Side-chain swaps in an antibody Fv against Burkholderia HrpB1/HrpK

The target was the Burkholderia type III secretion protein HrpB1/HrpK, or possibly one domain of it. The site was a mostly helical, hydrophobic surface, with glutamates along one edge and several arginines along another.

Target sequence: MMELLTELPADAPAMAQAIIEHIEANELDEAEALLARMHDVYPETREVHVFAVTIALVRGRPHEAWQIVNGLPDDRAPELKAICLKVLDDPSWHGYATAHEDSTDPYVRLAMRRLLERD

Starting Fv: VH: EVQLVESGGGLVQPGGSLRLSCAASGFTLSLSIVHWVRQAPGKGLEWVAYIRVKEGSTDYADSVKGRFTISADTSKNTAYLQMNSLRAEDTAVYYCARSFQYRWLFPFNGNIYWGQGTLVTVSS VL: DIQMTQSPSSLSASVGDRVTITCRASQDIGYLLAWYQQKPGKAPKLLIYSTDRLASGVPSRFSGSGSGTDFTLTISSLQPEDFATYYCQQEDFTPWTFGQGTKVEIK

The predicted pose of the binder on its target:
Amino acid sequence: MMELLTELPADAPAMAQAIIEHIEANELDEAEALLARMHDVYPETREVHVFAVTIALVRGRPHEAWQIVNGLPDDRAPELKAICLKVLDDPSWHGYATAHEDSTDPYVRLAMRRLLERD
Amino acid sequence: EVQLVESGGGLVQPGGSLRLSCAASGFTLSLSIVHWVRQAPGKGLEWVAYIRVKEGSTDYADSVKGRFTISADTSKNTAYLQMNSLRAEDTAVYYCARSFQYRWLFPFNGNIYWGQGTLVTVSS
Amino acid sequence: DIQMTQSPSSLSASVGDRVTITCRASQDIGYLLAWYQQKPGKAPKLLIYSTDRLASGVPSRFSGSGSGTDFTLTISSLQPEDFATYYCQQEDFTPWTFGQGTKVEIK
């Protein structure tokens, strides 16, 4: 997930930013439409799941969010899996988060520590 | 256009009360963490309070706990800071600022918005 | 709470100089570190977010680097309009915490 985000083609960062702005404005149909276009123009971005998961969570559809990521290999998007499980009240989220809170991947480490709220 | 506008500052006596407002446009507060940050004359930036608007969870700096209350009204897209039992050391410019609730999932998103501030002076 | 320590607290430099300001966090904050510029009487202006990403409209002479606990703001060739106070801010955890500021004065 993070390597793909940091390596998006030039036009893809602008599309990614616009998707987030639609989400922030609660324009979720527009966010989904632009996400689909980004995947069509830049097929490699189909490996990026954070937008689809976030849209599903904002819609109040955490089971749909989980379906997006639950079939991925164990080392793919562990932060997205953990947040989906937490929203679903699946107690495995906590063990999952503590297992990755010291990850060498800074994006995974941040996400897990944020889920744990380690103040 | 994204905008945060603070209002409600002014001159107040020690022990008095004020309510600050932070009106948002161009985004929905329901997906926001709203922060109040203050700056006393000639001093640095000091975090005061936040609210995670969707969950309603709040936290406060020790210097204001029990005296200040942060709240939000999503129907008006506005956050508030109720300041009671004001002291001279609360004199500052008060800024509201906003971060996206899921900011930590989106490292390329720098949409952290600040208002222009409202001055609160606590003096007899 | 996470403490942010900036260095130096002030500096004087000439137009064209390379200026470096450092920020240390009391614990690992990952990459969510922001830099702000503030001029007297104005709100803080975001310069850098996520350690090294320029905010919209910020000149390319500003750059950020670092990770974990140690972070740096660099101005590659100081301009007269860069006279200001600079703050680092951790954005990883709530509550937000800020460095004490670095005042940059033109010699």

None of these antibodies was made or assayed, so all structures and binding effects are predictions. Numbering is sequential along each chain, and antibody residues are marked heavy or light, while unmarked ones belong to the target.

At the start, heavy CDR-H3 covered the hydrophobic surface and made polar contacts with Q17 and E24, while light CDR-L1 lay against the helix from P106 to R113. Each mutant was built on, and compared with, the best design so far, called the parent sequence.

1. Light D28E with light R53Q left predicted affinity about the same. In CDR-L1, light D28 had formed salt bridges with R109 and R113, and in CDR-L2, light R53 had grazed T6. Neither replacement held a steady contact, although light E91 gained a backbone hydrogen bond with R114. The bridges therefore seemed dispensable or replaceable. Neither swap was kept.

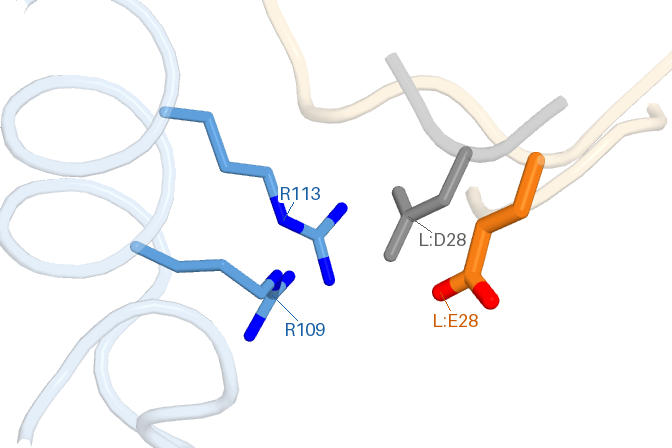
Light D28E near R109 and R113, with the old side chain gray, the new one orange and target residues blue. Only one of the repeated predictions is pictured each time, with dashes for its possible hydrogen bonds; some don't hold up in repeat predictions, and the text doesn't count them.

2. Light L32A gave a predicted gain and became the parent sequence. This CDR-L1 position touched L110 both before and after, and light T94 picked up a hydrogen bond to E117. The smaller side chain may have let the light chain settle more comfortably against the helix.

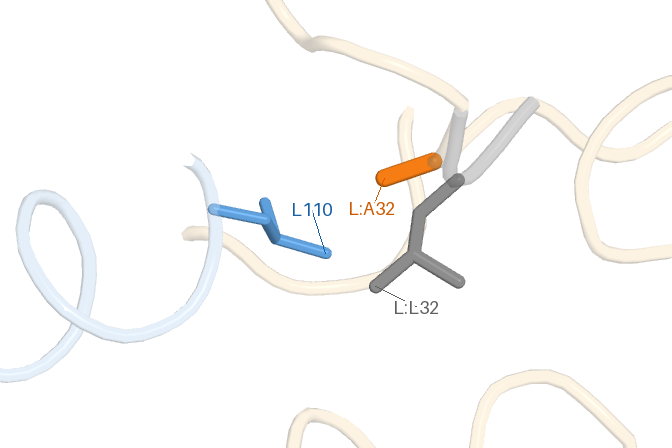
Light L32A beside target L110.

3. With heavy Y102F and heavy P107W, both in CDR-H3, predicted affinity was far lower. Heavy Y102 had packed against T54, V58 and I83, whereas phenylalanine only brushed the first two. Heavy P107 had touched M2 and Y107, whereas tryptophan reached L5, T6, L8, V50 and F51. The pose shifted, and heavy F100 lost I20 and I23. A bulky ring replacing a rigid proline could have reshaped the loop, but the pair left the cause unresolved.

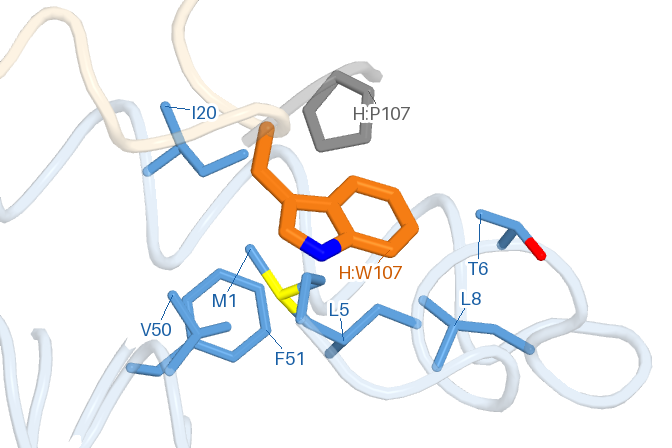
Heavy P107W with L5, T6, L8, V50 and F51.

4. Light D28Y produced a predicted loss. Tyrosine traded the salt bridge with R109 for a hydrogen bond and lay against R109 and R113. Elsewhere, heavy T28 lost its backbone bond to E24, heavy F100 lost I20, and heavy F108 lost L5. Since the glutamate mutant had tolerated losing the bridges, the ring's bulk seemed the likelier problem.

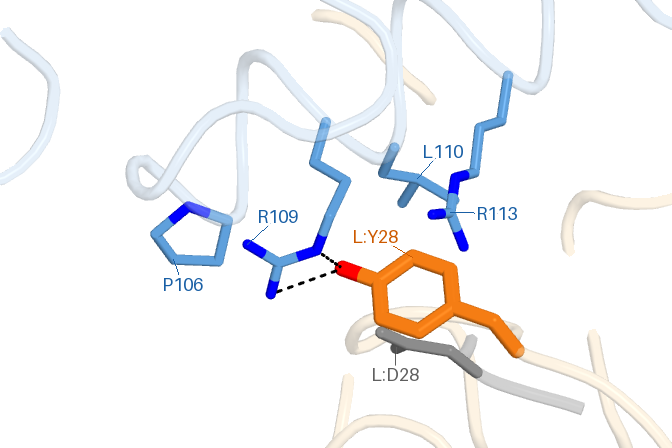
Light D28Y among P106, R109, L110 and R113.

5. A large predicted loss followed heavy W104F. The CDR-H3 tryptophan had rested against I83, A111, R114 and L115. The mutant could not be placed reliably on the target, so there were no trustworthy new contacts to explain the result.

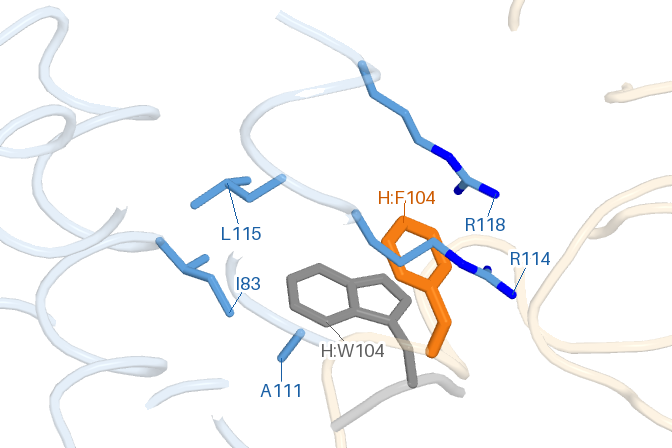
Heavy W104F with I83, A111, R114, L115 and R118.

6. Heavy F108I and light G30I together raised predicted affinity, and both were carried forward. Heavy F108 had touched M2, L5, A16, I20 and F51; isoleucine kept M2 and I20 and added a backbone hydrogen bond with Q17. Light G30 had scarcely reached R109, while isoleucine there covered P106, R109 and L110. That added nonpolar contact from CDR-L1 may have outweighed losses such as the light D28 bridge to R109, but neither swap was tested alone.

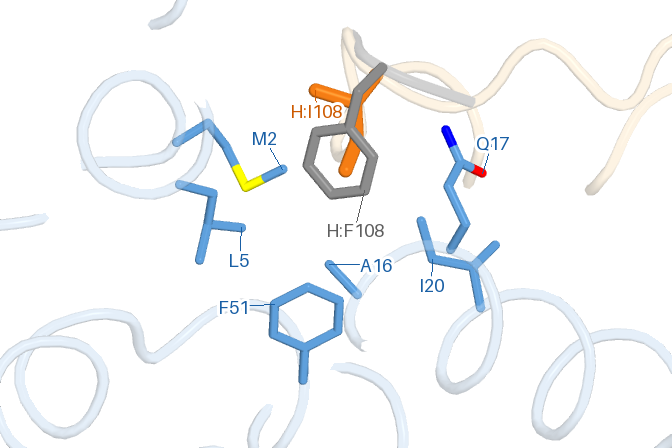
Heavy F108I among M2, L5, A16, Q17, I20 and F51.

7. Heavy F106L made no real difference to predicted affinity and was not kept. Leucine retained V50 and F51 but gave up the ring's contacts with I20 and T54. Its CDR-H3 neighbours may have compensated, as heavy L105 reached L80 and heavy I108 reached L5.

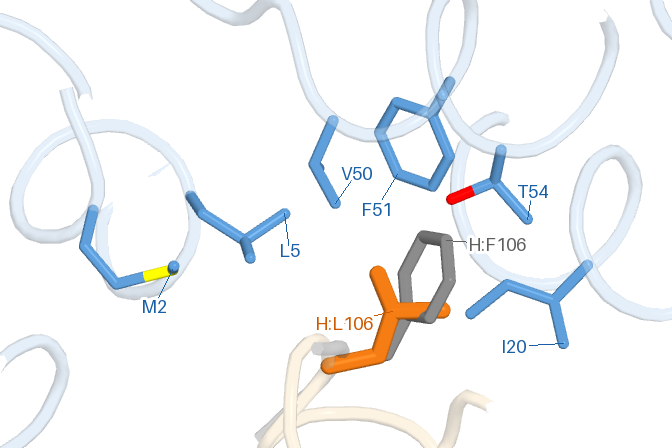
Heavy F106L with I20, V50, F51 and T54.

8. For heavy Y102F alone, predicted affinity was essentially unchanged, and the parent sequence stood. Both rings contacted T54, V58 and I83, so the hydroxyl appeared unnecessary, though some contacts elsewhere with E24 and E117 dropped out. This pointed toward heavy P107W as the trouble in mutant 3, with the caveat that the backgrounds differed.

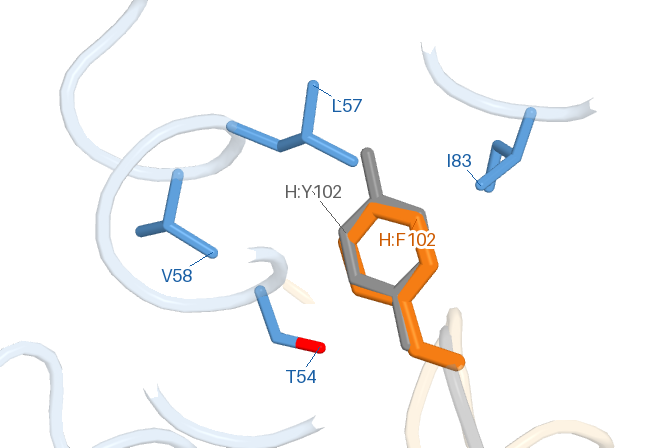
Heavy Y102F beside T54, L57, V58 and I83.

9. Light Y31D sent predicted affinity far lower. The CDR-L1 tyrosine had covered P106, Y107 and L110, while aspartate only skimmed the last two. Heavy T28 also lost its bond to E24, and heavy R52 its salt bridge with E117. A short, charged side chain was probably a poor match for this largely nonpolar patch.

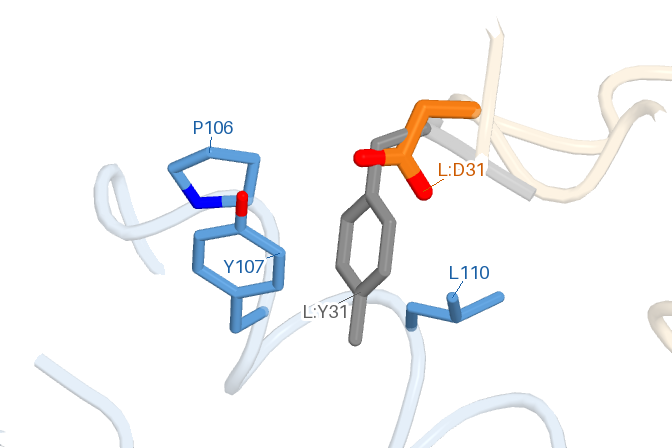
Light Y31D with P106, Y107 and L110.

10. Heavy W104F, tried again on the current parent sequence, brought a predicted gain and was kept. Phenylalanine held A111, R114 and L115 but not I83, while heavy L105 gained M2 and L80. The only differences from mutant 5 were heavy F108I and light G30I, so one or both had reversed this swap's effect, perhaps by seating the loops in a way that suited the smaller ring.

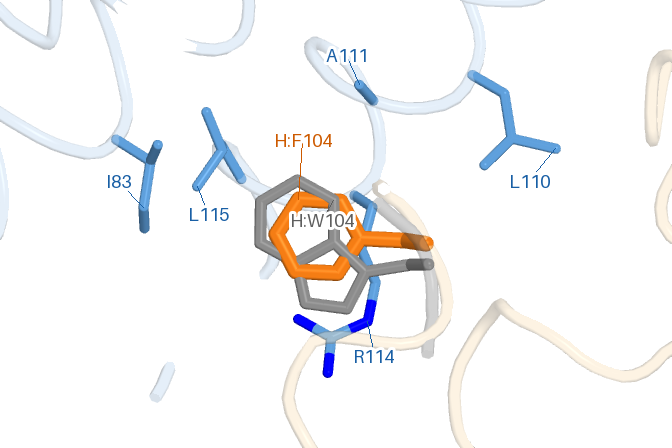
Heavy W104F among I83, L110, A111, R114 and L115.

11. Pairing heavy N111G with light I30K caused a large predicted loss. In CDR-H3, heavy N111 had touched and hydrogen-bonded to E24; in the mutant's different pose, glycine made a backbone bond with N26 instead. Light I30 had covered P106, R109 and L110, but lysine found no stable partner. A looser loop or a positive charge near R109 could each have contributed.

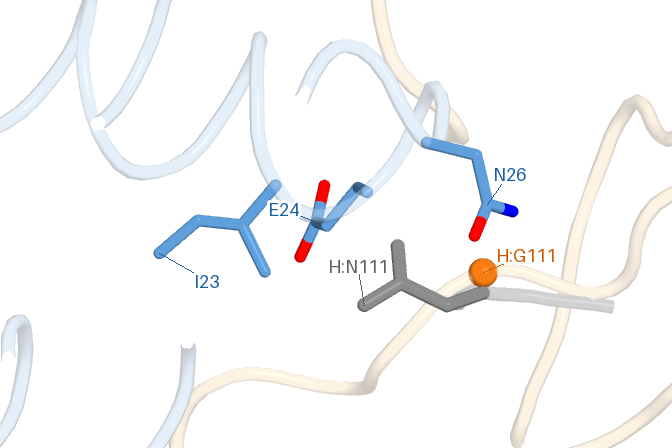
Heavy N111G near I23, E24 and N26, with the old binder laid onto the new pose.

12. Light T94Y, in CDR-L3, yielded neither a predicted gain nor a loss and was set aside. Threonine's hydrogen bonds with E117 gave way to tyrosine packing against R114, and heavy N111 lost its hold on E24. The new packing may have roughly balanced the missing polar contacts.

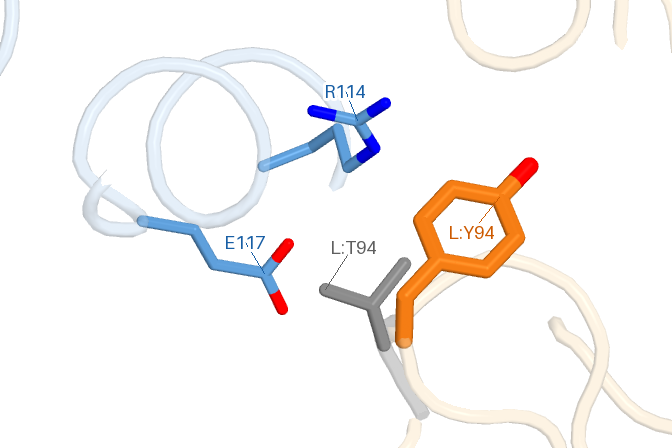
Light T94Y beside R114 and E117.

13. After heavy F104I, predicted affinity was much lower. Isoleucine kept A111 and R114 but touched L110 in place of L115. Heavy R52 lost its bridge to E117, heavy F100 lost T54, and heavy L105 lost M2, although a few other contacts formed. Hydrophobicity alone was apparently insufficient, and a flat ring reaching L115 may have fitted better than a branched chain.

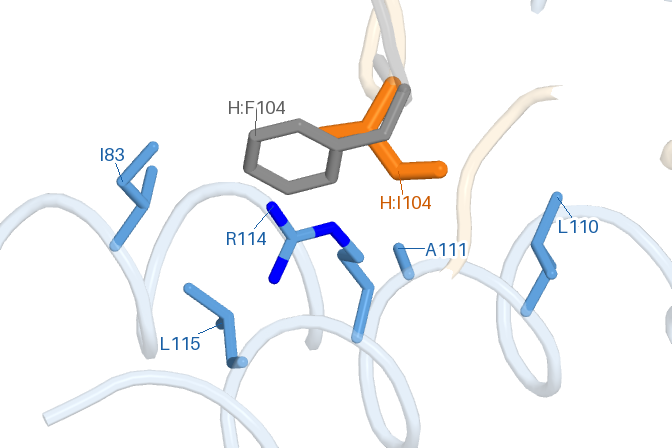
Heavy F104I with L110, A111, R114 and L115.

14. Light Y31N led to a large predicted loss. Like aspartate, asparagine lost P106 and made only glancing contact with Y107 and L110. Because a neutral replacement also fared badly, the missing ring was a better explanation for both results than negative charge.

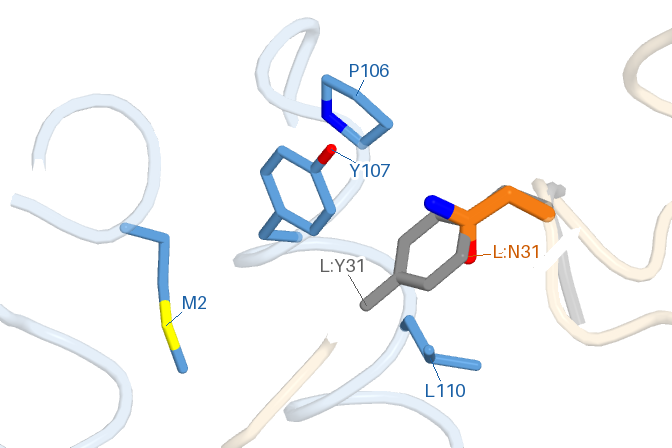
Light Y31N near M2, P106, Y107 and L110.

15. Heavy P107V lowered predicted affinity sharply. Valine touched Y107 just as proline had, and little else changed: heavy L105 lost M2 and heavy N109 gained I20. The contacts did not explain so large an effect. Proline restricts the backbone and may have held CDR-H3 in shape, which would also fit the tryptophan result.

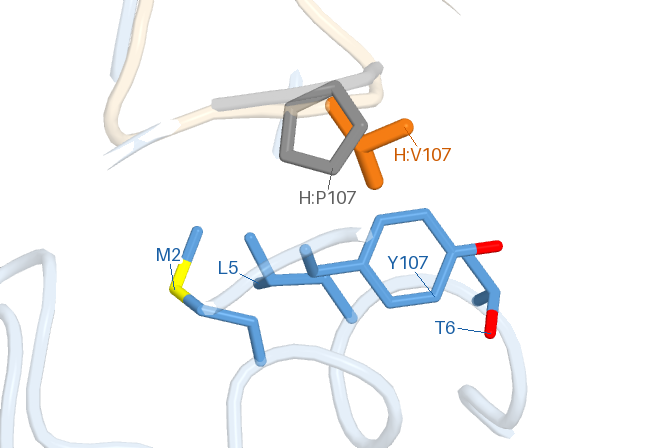
Heavy P107V with M2, L5, T6 and Y107.

16. Heavy F100L came out as a predicted loss. The CDR-H3 phenylalanine had spanned I23, E24 and T54, whereas leucine reached only E24, and heavy Y102 lost L57. New contacts, including a hydrogen bond from heavy Y113 to E24, apparently did not make up for the ring's reach.

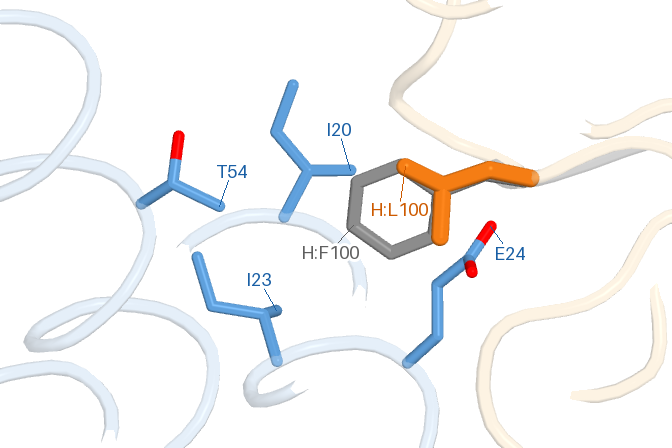
Heavy F100L among I20, I23, E24 and T54.

The best design overall was mutant 10, which carried heavy W104F and F108I with light G30I and L32A. Its predicted affinity was far higher than that of the starting Fv, and its interface was modelled with confidence.

Final Fv: VH: EVQLVESGGGLVQPGGSLRLSCAASGFTLSLSIVHWVRQAPGKGLEWVAYIRVKEGSTDYADSVKGRFTISADTSKNTAYLQMNSLRAEDTAVYYCARSFQYRFLFPINGNIYWGQGTLVTVSS VL: DIQMTQSPSSLSASVGDRVTITCRASQDIIYALAWYQQKPGKAPKLLIYSTDRLASGVPSRFSGSGSGTDFTLTISSLQPEDFATYYCQQEDFTPWTFGQGTKVEIK

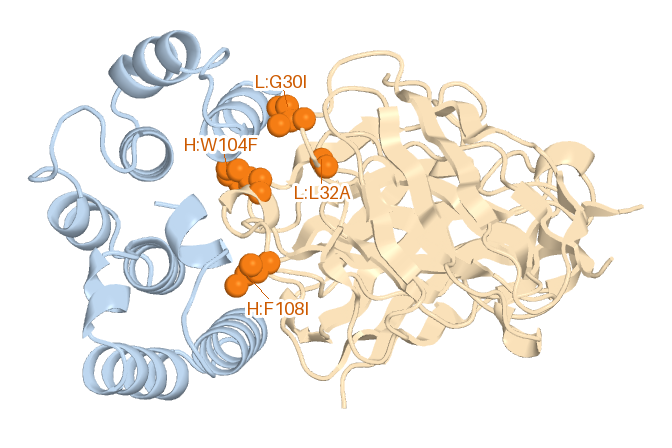
The whole final complex, with the target pale blue, the binder pale orange and side chains that differ from the start as orange spheres.

Taken together, the predictions favored a hydrophobic CDR-H3 with a well-defined shape. That meant phenylalanine at heavy 100 across I23, E24 and T54, either tyrosine or phenylalanine at heavy 102, and proline at heavy 107. Heavy 106 accepted phenylalanine or leucine against V50 and F51. Heavy 104 did best with an aromatic ring against A111, R114 and L115, with phenylalanine preferred only once the isoleucines at heavy 108 and light 30 were present.

On the light chain, they favored covering the patch around P106, Y107 and L110 with isoleucine at light 30 and tyrosine at light 31, next to a small alanine at light 32. Heavy T28, R98, N109 and N111 gave E24 polar partners, while the polar contacts of light 28 and light 94 appeared more negotiable. The changes to avoid were short polar residues at light 31, aliphatic replacements for the rings at heavy 100 and 104, loss of the heavy 107 proline, tyrosine at light 28, and the pairing of glycine at heavy 111 with lysine at light 30.